Scientist: Which surface of the target does this nanobody cover? The target is YpeB, an uncharacterized protein from Escherichia coli O157:H7.

Target sequence: MEKEQLIEIANTIMPFGKYKGRRLIDLPEEYLLWFARKDEFPAGKLGELMQITLLIKTEGLTQLVQPLKRPL

Starting binder: QWQLVESGGGLVQAGGSLRLSCTASGFTVSNRLSAWYRQTAGNEREWVAFISPKGKILYAKSVKGRFTISRDNAKNTVYLQMNSLKPEDTAVYYCATFSTSPSDFFEPHWGQGTPVTVSS

In silico complex, binder last:
């Protein structure tokens, strides 16, 4: 899990859905679990980052990401 | 002094299989995030798979269903079983481990890489 991936998770904006406009790291864990249970993560880079975000949250590692947020 | 050593790369025909190994010494993998990355010349490293200390596993979409990551804590080793290999899987494969401690997280342990070539 490279620093560049964490920077992307801290600063990429969810482009659709119930939490459109939130940083990926700020998506609720239950929302990400919904995608995981249905195997419905988006294709491509966004879905990849959402899966890594879920891993970070379930492992209790969100504190590693918070300092990497840039002002919006 | 720690080491992280990949092995198992080589040349294989499309549709074939390889098993990569990543053995740690000087530290324990069971309490770290372990990952496989791959890199082709001129490109950034691409994430392939993760396995967490709690045993959570994630795959990149391009390899899901074909690759299996696993960990043998007794051997201090992480594996990548690669099945149904395609020419686009050709890359140098890197093992990496990440501390879950904030103070050490940005100093991951990387292996030297093991080349994999998939011929058509």
């Amino acid at each position: 899990m490279e620093k560049e991936q964490l920077i992307e998770i801290a600063n990429t904006i969810m482009p659709f859905g119930k939490y459109k406009g939130r940083r990926l790291i700020d998506l609720p864990e239950e929302y990400l679990l919904w995608f995981a249970r249905k195997d419905e993560f988006p294709a491509g880079k966004l879905g990849e980052l959402m899966q890594i975000t879920l891993l970070i949250k379930t492992e209790g590692l969100t504190q590693l990401v918070q300092p990497l947020k840039r002002p919006l | 002094q720690w080491q992280l050593v990949e092995s198992g790369g080589g040349l294989v025909q499309a549709g074939g299989s390889l098993r990569l190994s990543c053995t740690a010494s000087g530290f324990t993998v069971s309490n770290r995030l372990s990952a496989w990355y791959r890199q082709t010349a001129g490109n950034e490293r691409e994430w392939v798979a993760f396995i967490s200390p709690k045993g959570k596993i994630l795959y990149a979409k391009s390899v899901k269903g074909r690759f299996t990551i696993s960990r043998d804590n007794a051997k201090n080793t992480v594996y990548l079983q690669m099945n149904s290999l395609k020419p686009e899987d050709t890359a140098v494969y890197y093992c990496a481990t990440f501390s879950t401690s904030p103070s050490d997280f940005f100093e991951p342990h990387w292996g030297q890489g093991t080349p994999v070539t998939v011929s058509s």

Colleague: It covers the N-terminus and a helical surface where nonpolar side chains mix with polar ones. All structures and binding outcomes here are computed, and none is measured. Numbering is sequential along each chain, not by an antibody scheme. Each step is compared with the parent sequence, the best design so far.

Scientist: Is the Y59H+P102T version a better binder than the start?

Colleague: No, they're predicted to be on par. In CDR2, either side chain at 59 only grazes target Q51. In CDR3, threonine rests against target L64 as proline does, so little changes.

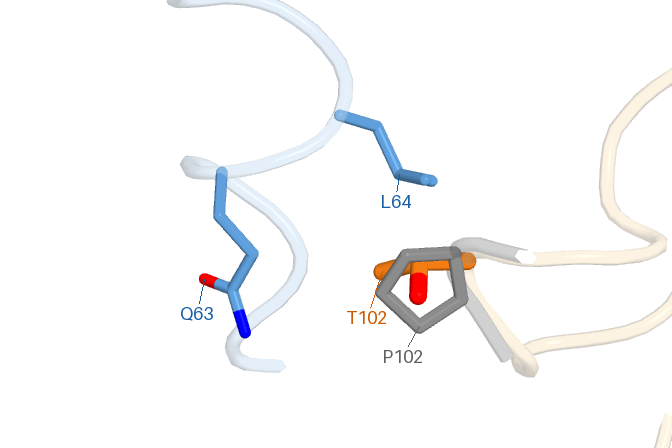
P102T beside target Q63 and L64, with the old side chain gray, the new one orange and target residues blue. The close-ups each come from a single predicted structure, whose polar contacts are dashed; a bond that most other predictions lack is treated as absent in the text.

Scientist: Does P102Y show enhanced affinity?

Colleague: No, predicted affinity is comparable. Tyrosine reaches target P67 as well as L64, but binder T100 leaves target L61 and binder K54 loses a hydrogen bond. Gains and losses may cancel, and the start remains the parent sequence.

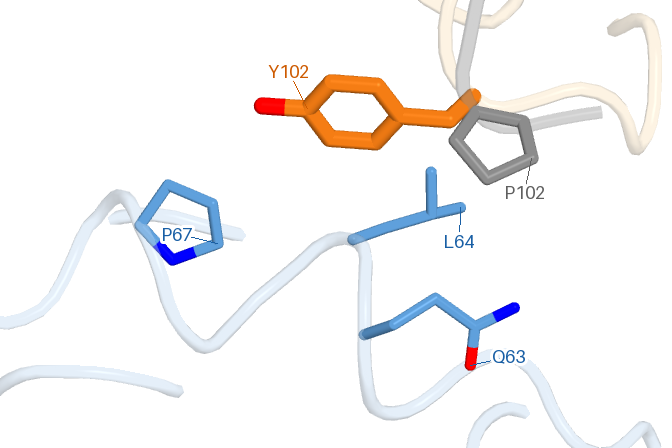
P102Y with target Q63, L64 and P67.

Scientist: If I drop K56L+F98W, would I miss a better binder?

Colleague: Yes, it's predicted to bind far better and becomes the parent sequence. At CDR2 position 56, lysine touches only target L55, while leucine lies against L54, L55 and T58 of that helix. In CDR3, tryptophan keeps phenylalanine's contact with target M1 and adds a hydrogen bond to its backbone. Both replacements plausibly help, but this step can't divide the credit.

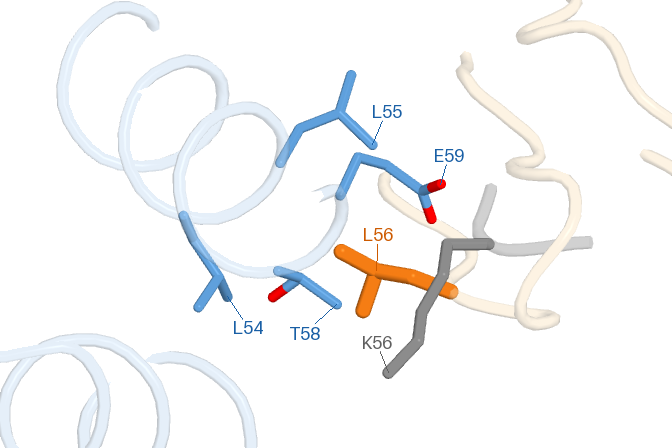
K56L with target L54, L55, T58 and E59.

Scientist: Tell me whether L58I affects binding.

Colleague: It seems to: predicted binding improves, so it's carried forward. Leucine at this CDR2 position meets only target Q51, whereas isoleucine also meets target I52 and L55. Branching nearer the backbone may fit this helix better.

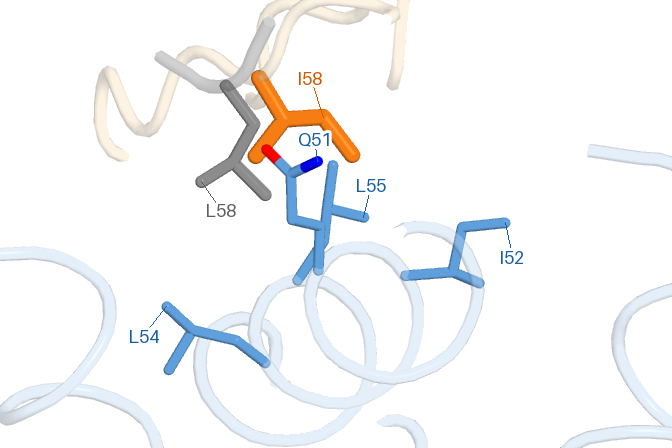
L58I with target Q51, I52, L54 and L55.

Scientist: Does L33I favour or disfavour binding?

Colleague: It favours binding in the prediction and joins the parent sequence. This CDR1 residue stays on target L55 and trades target M1 for E59. Binder F50 gains contact with target I52, although binder Y37 loses some contacts. A snugger fit along the helix is one possible reason.

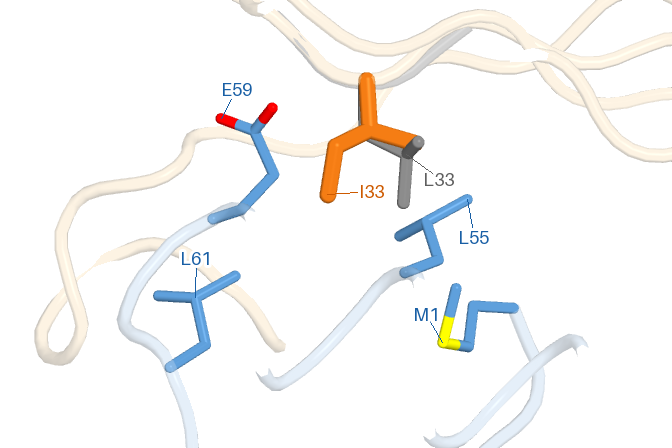
L33I with target M1, L55, E59 and L61.

Scientist: Does the nanobody bind better with I58S+Y59E?

Colleague: No, it's predicted to bind worse. Serine hydrogen-bonds to target Q51 but gives up isoleucine's nonpolar contact with target I52 and L55. Binder position 59 keeps its backbone hydrogen bond to target Q51. I suspect the lost packing, though the added charge could contribute.

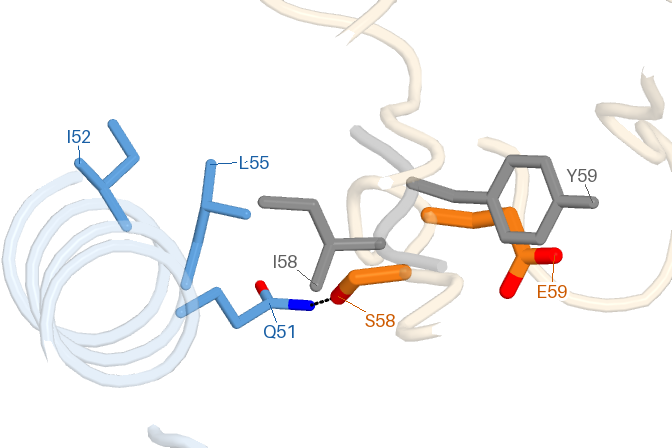
I58S+Y59E with target Q51, I52 and L55.

Scientist: Is K54R+W98Q a better binder than the parent sequence?

Colleague: No, it's predicted to be far poorer, and it sits differently on the target. Arginine in CDR2 still touches target E59 but lacks lysine's hydrogen bonds to target T58 and E59. Glutamine loses tryptophan's hold on target M1 and finds no lasting partner. With the pose changed too, neither replacement can take sole blame.

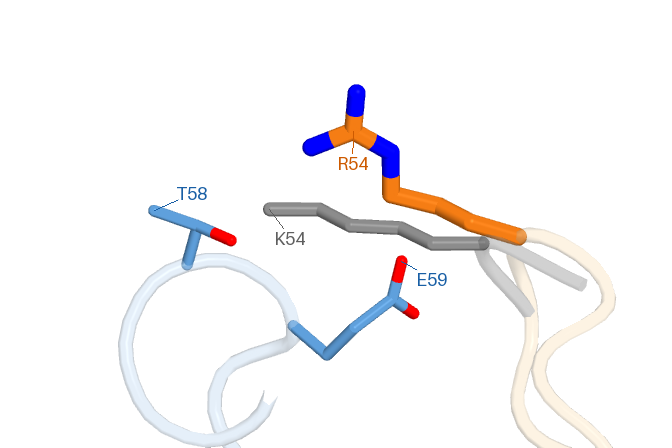
K54R with target T58 and E59, the old binder laid onto the new pose.

Scientist: Does F50K+W98Y enhance affinity?

Colleague: No, computed affinity is greatly diminished. F50 in CDR2 nestles against target M1, I52 and L55, while lysine only brushes that area. Tyrosine at 98 preserves both the contact and the hydrogen bond with target M1. A charge in a nonpolar patch is a likely cost, but the smaller ring at 98 may matter too.

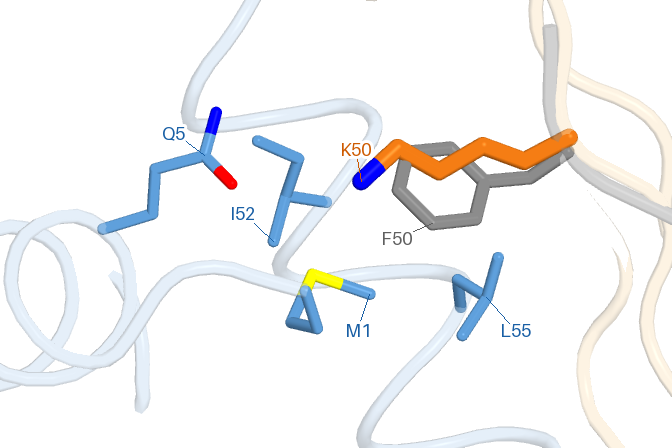
F50K with target M1, Q5, I52 and L55.

Scientist: Would dropping F106G mean missing a better binder?

Colleague: No, predicted binding declines sharply. This CDR3 phenylalanine leans on target K3 and L6, and glycine has no side chain to take its place. Binder P102 also leaves target L64, suggesting that the loop loosens.

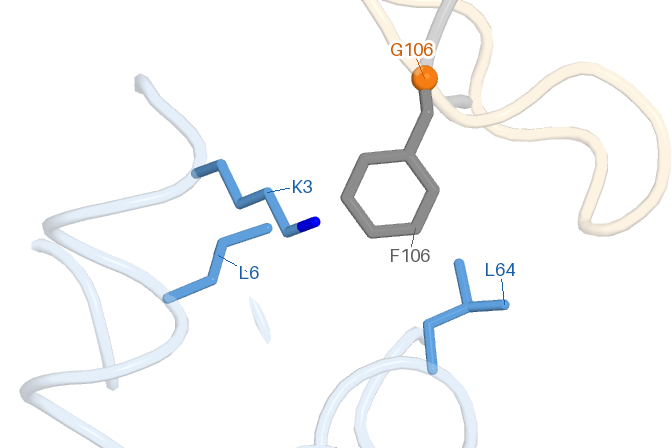
F106G with target K3, L6 and L64.

Scientist: Tell me whether I58N affects binding.

Colleague: It seems to: modelled binding weakens greatly. Asparagine keeps target Q51 but loses I52 and L55, and binder F50 comes away from target M1 and I52. Since asparagine is polar and not much smaller than isoleucine, nonpolar character seems to matter here.

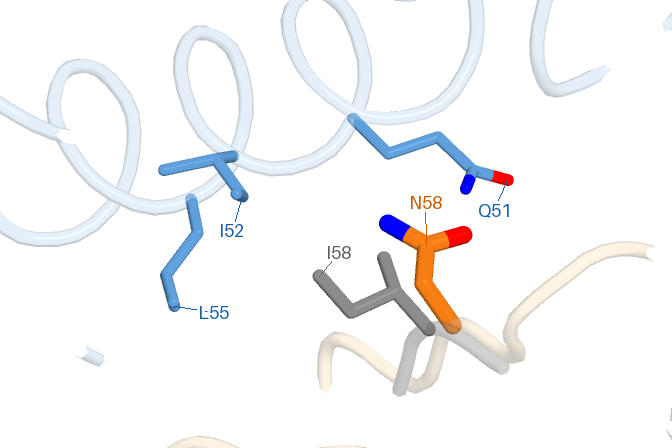
I58N with target Q51, I52 and L55.

Scientist: Does F50G favour or disfavour binding?

Colleague: It's predicted to disfavour binding slightly. The ring's contacts with target M1, I52 and L55 vanish, so the cost is surprisingly small. New contacts from binder I33 to target M1, and from binder Y37 to target E2, may partly compensate.

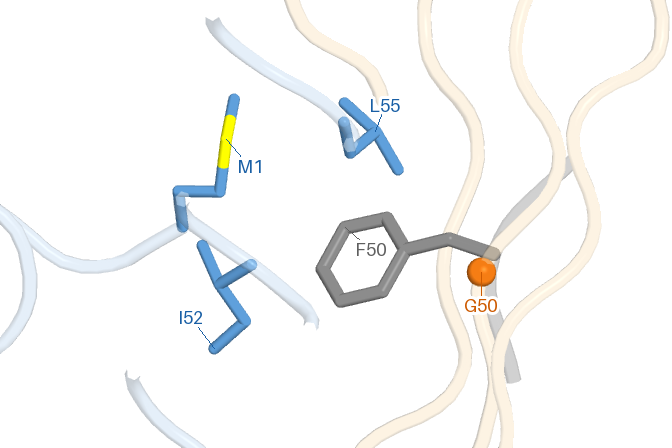
F50G with target M1, I52 and L55.

Scientist: Is binding better with P53K+W98V?

Colleague: No, it's expected to be far worse. In CDR2, proline's packing against target E59 gives way to a hydrogen bond from lysine's backbone. Valine still touches target M1 but lacks tryptophan's broad ring and hydrogen bond. Either replacement could contribute.

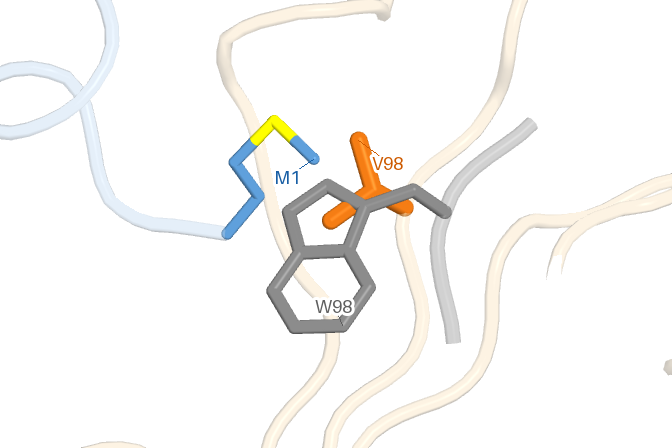
W98V with target M1.

Scientist: Is the N31T+W98E version a better binder?

Colleague: No, it's predicted to be much poorer. Neither residue at CDR1 position 31 engages the target consistently. Glutamate at 98 retains the contact and hydrogen bond with target M1, so the edited positions' contacts don't explain the result. Elsewhere, binder I33 loses target L55 and E59, which may be part of it.

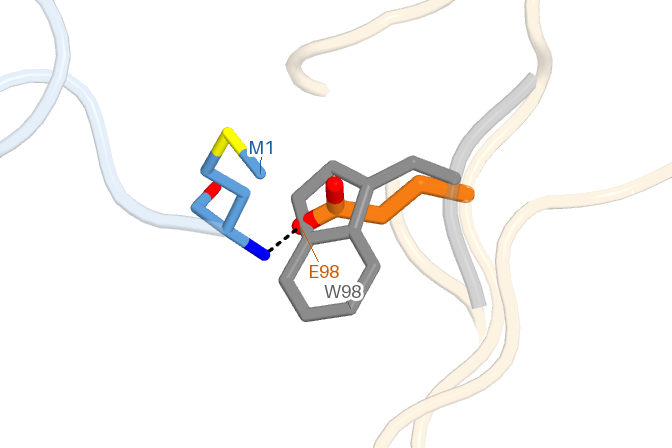
W98E with target M1.

Scientist: Does K54H show enhanced affinity?

Colleague: No, computed affinity is comparable, so the parent sequence stays. Histidine remains against target E59 and exchanges lysine's hydrogen bond to the target T58 backbone for another to E59, apparently an even trade.

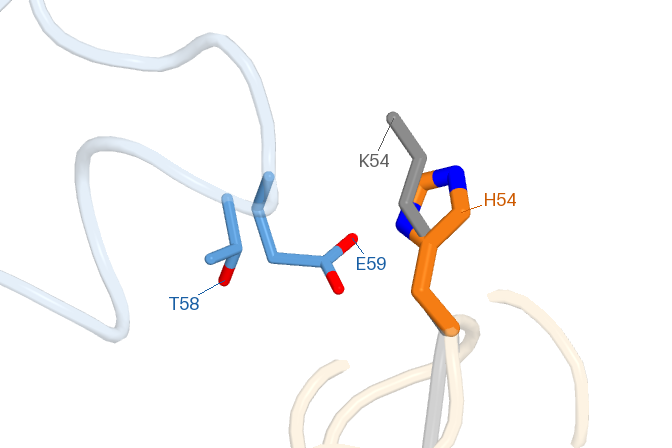
K54H with target T58 and E59.

Scientist: If I drop W98A, would I miss a better binder?

Colleague: No, predicted binding falls steeply. Alanine scarcely reaches target M1 and makes no hydrogen bond there, and binder Y37 loses its own bond to that residue's backbone. As a lone replacement, this supports a major role for the tryptophan.

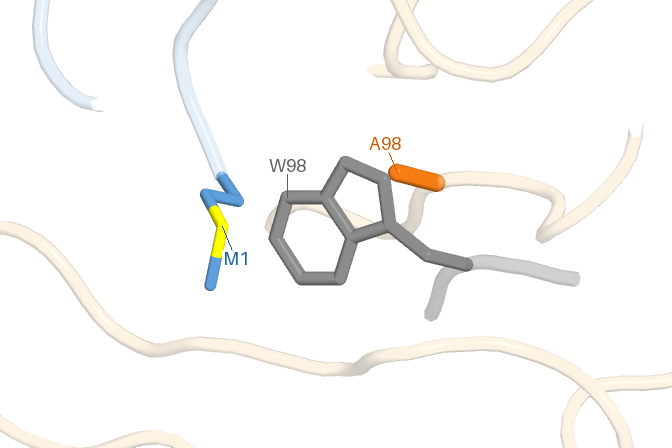
W98A with target M1.

Scientist: Which design is best overall?

Colleague: The one carrying L33I+K56L+L58I+F98W, predicted to bind far better than the start, with a confidently modelled interface.

Its sequence: QWQLVESGGGLVQAGGSLRLSCTASGFTVSNRISAWYRQTAGNEREWVAFISPKGLIIYAKSVKGRFTISRDNAKNTVYLQMNSLKPEDTAVYYCATWSTSPSDFFEPHWGQGTPVTVSS

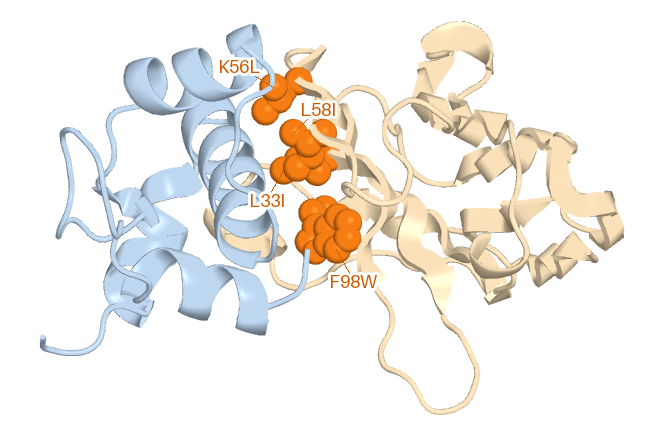
The whole final complex, with the target pale blue, the binder pale orange and side chains that differ from the start as orange spheres.

Scientist: So what does this target want from a binder?

Colleague: The predictions favour branched nonpolar side chains around target L55, supplied by binder I33, L56 and I58, although L56 is never assessed alone. Near the target's N-terminus they favour large aromatics: binder W98 covers target M1 and hydrogen-bonds to its backbone, while binder F106 covers target K3 and L6. Binder F50 and F105 bridge these regions, though removing the F50 ring costs only a little and F105 is never varied.

Binder positions 54, 59 and 102 tolerate some change without gaining from it. The predictions argue against polar residues at 58, shrinking 98 and glycine at 106, and, less certainly, against lysine at 50.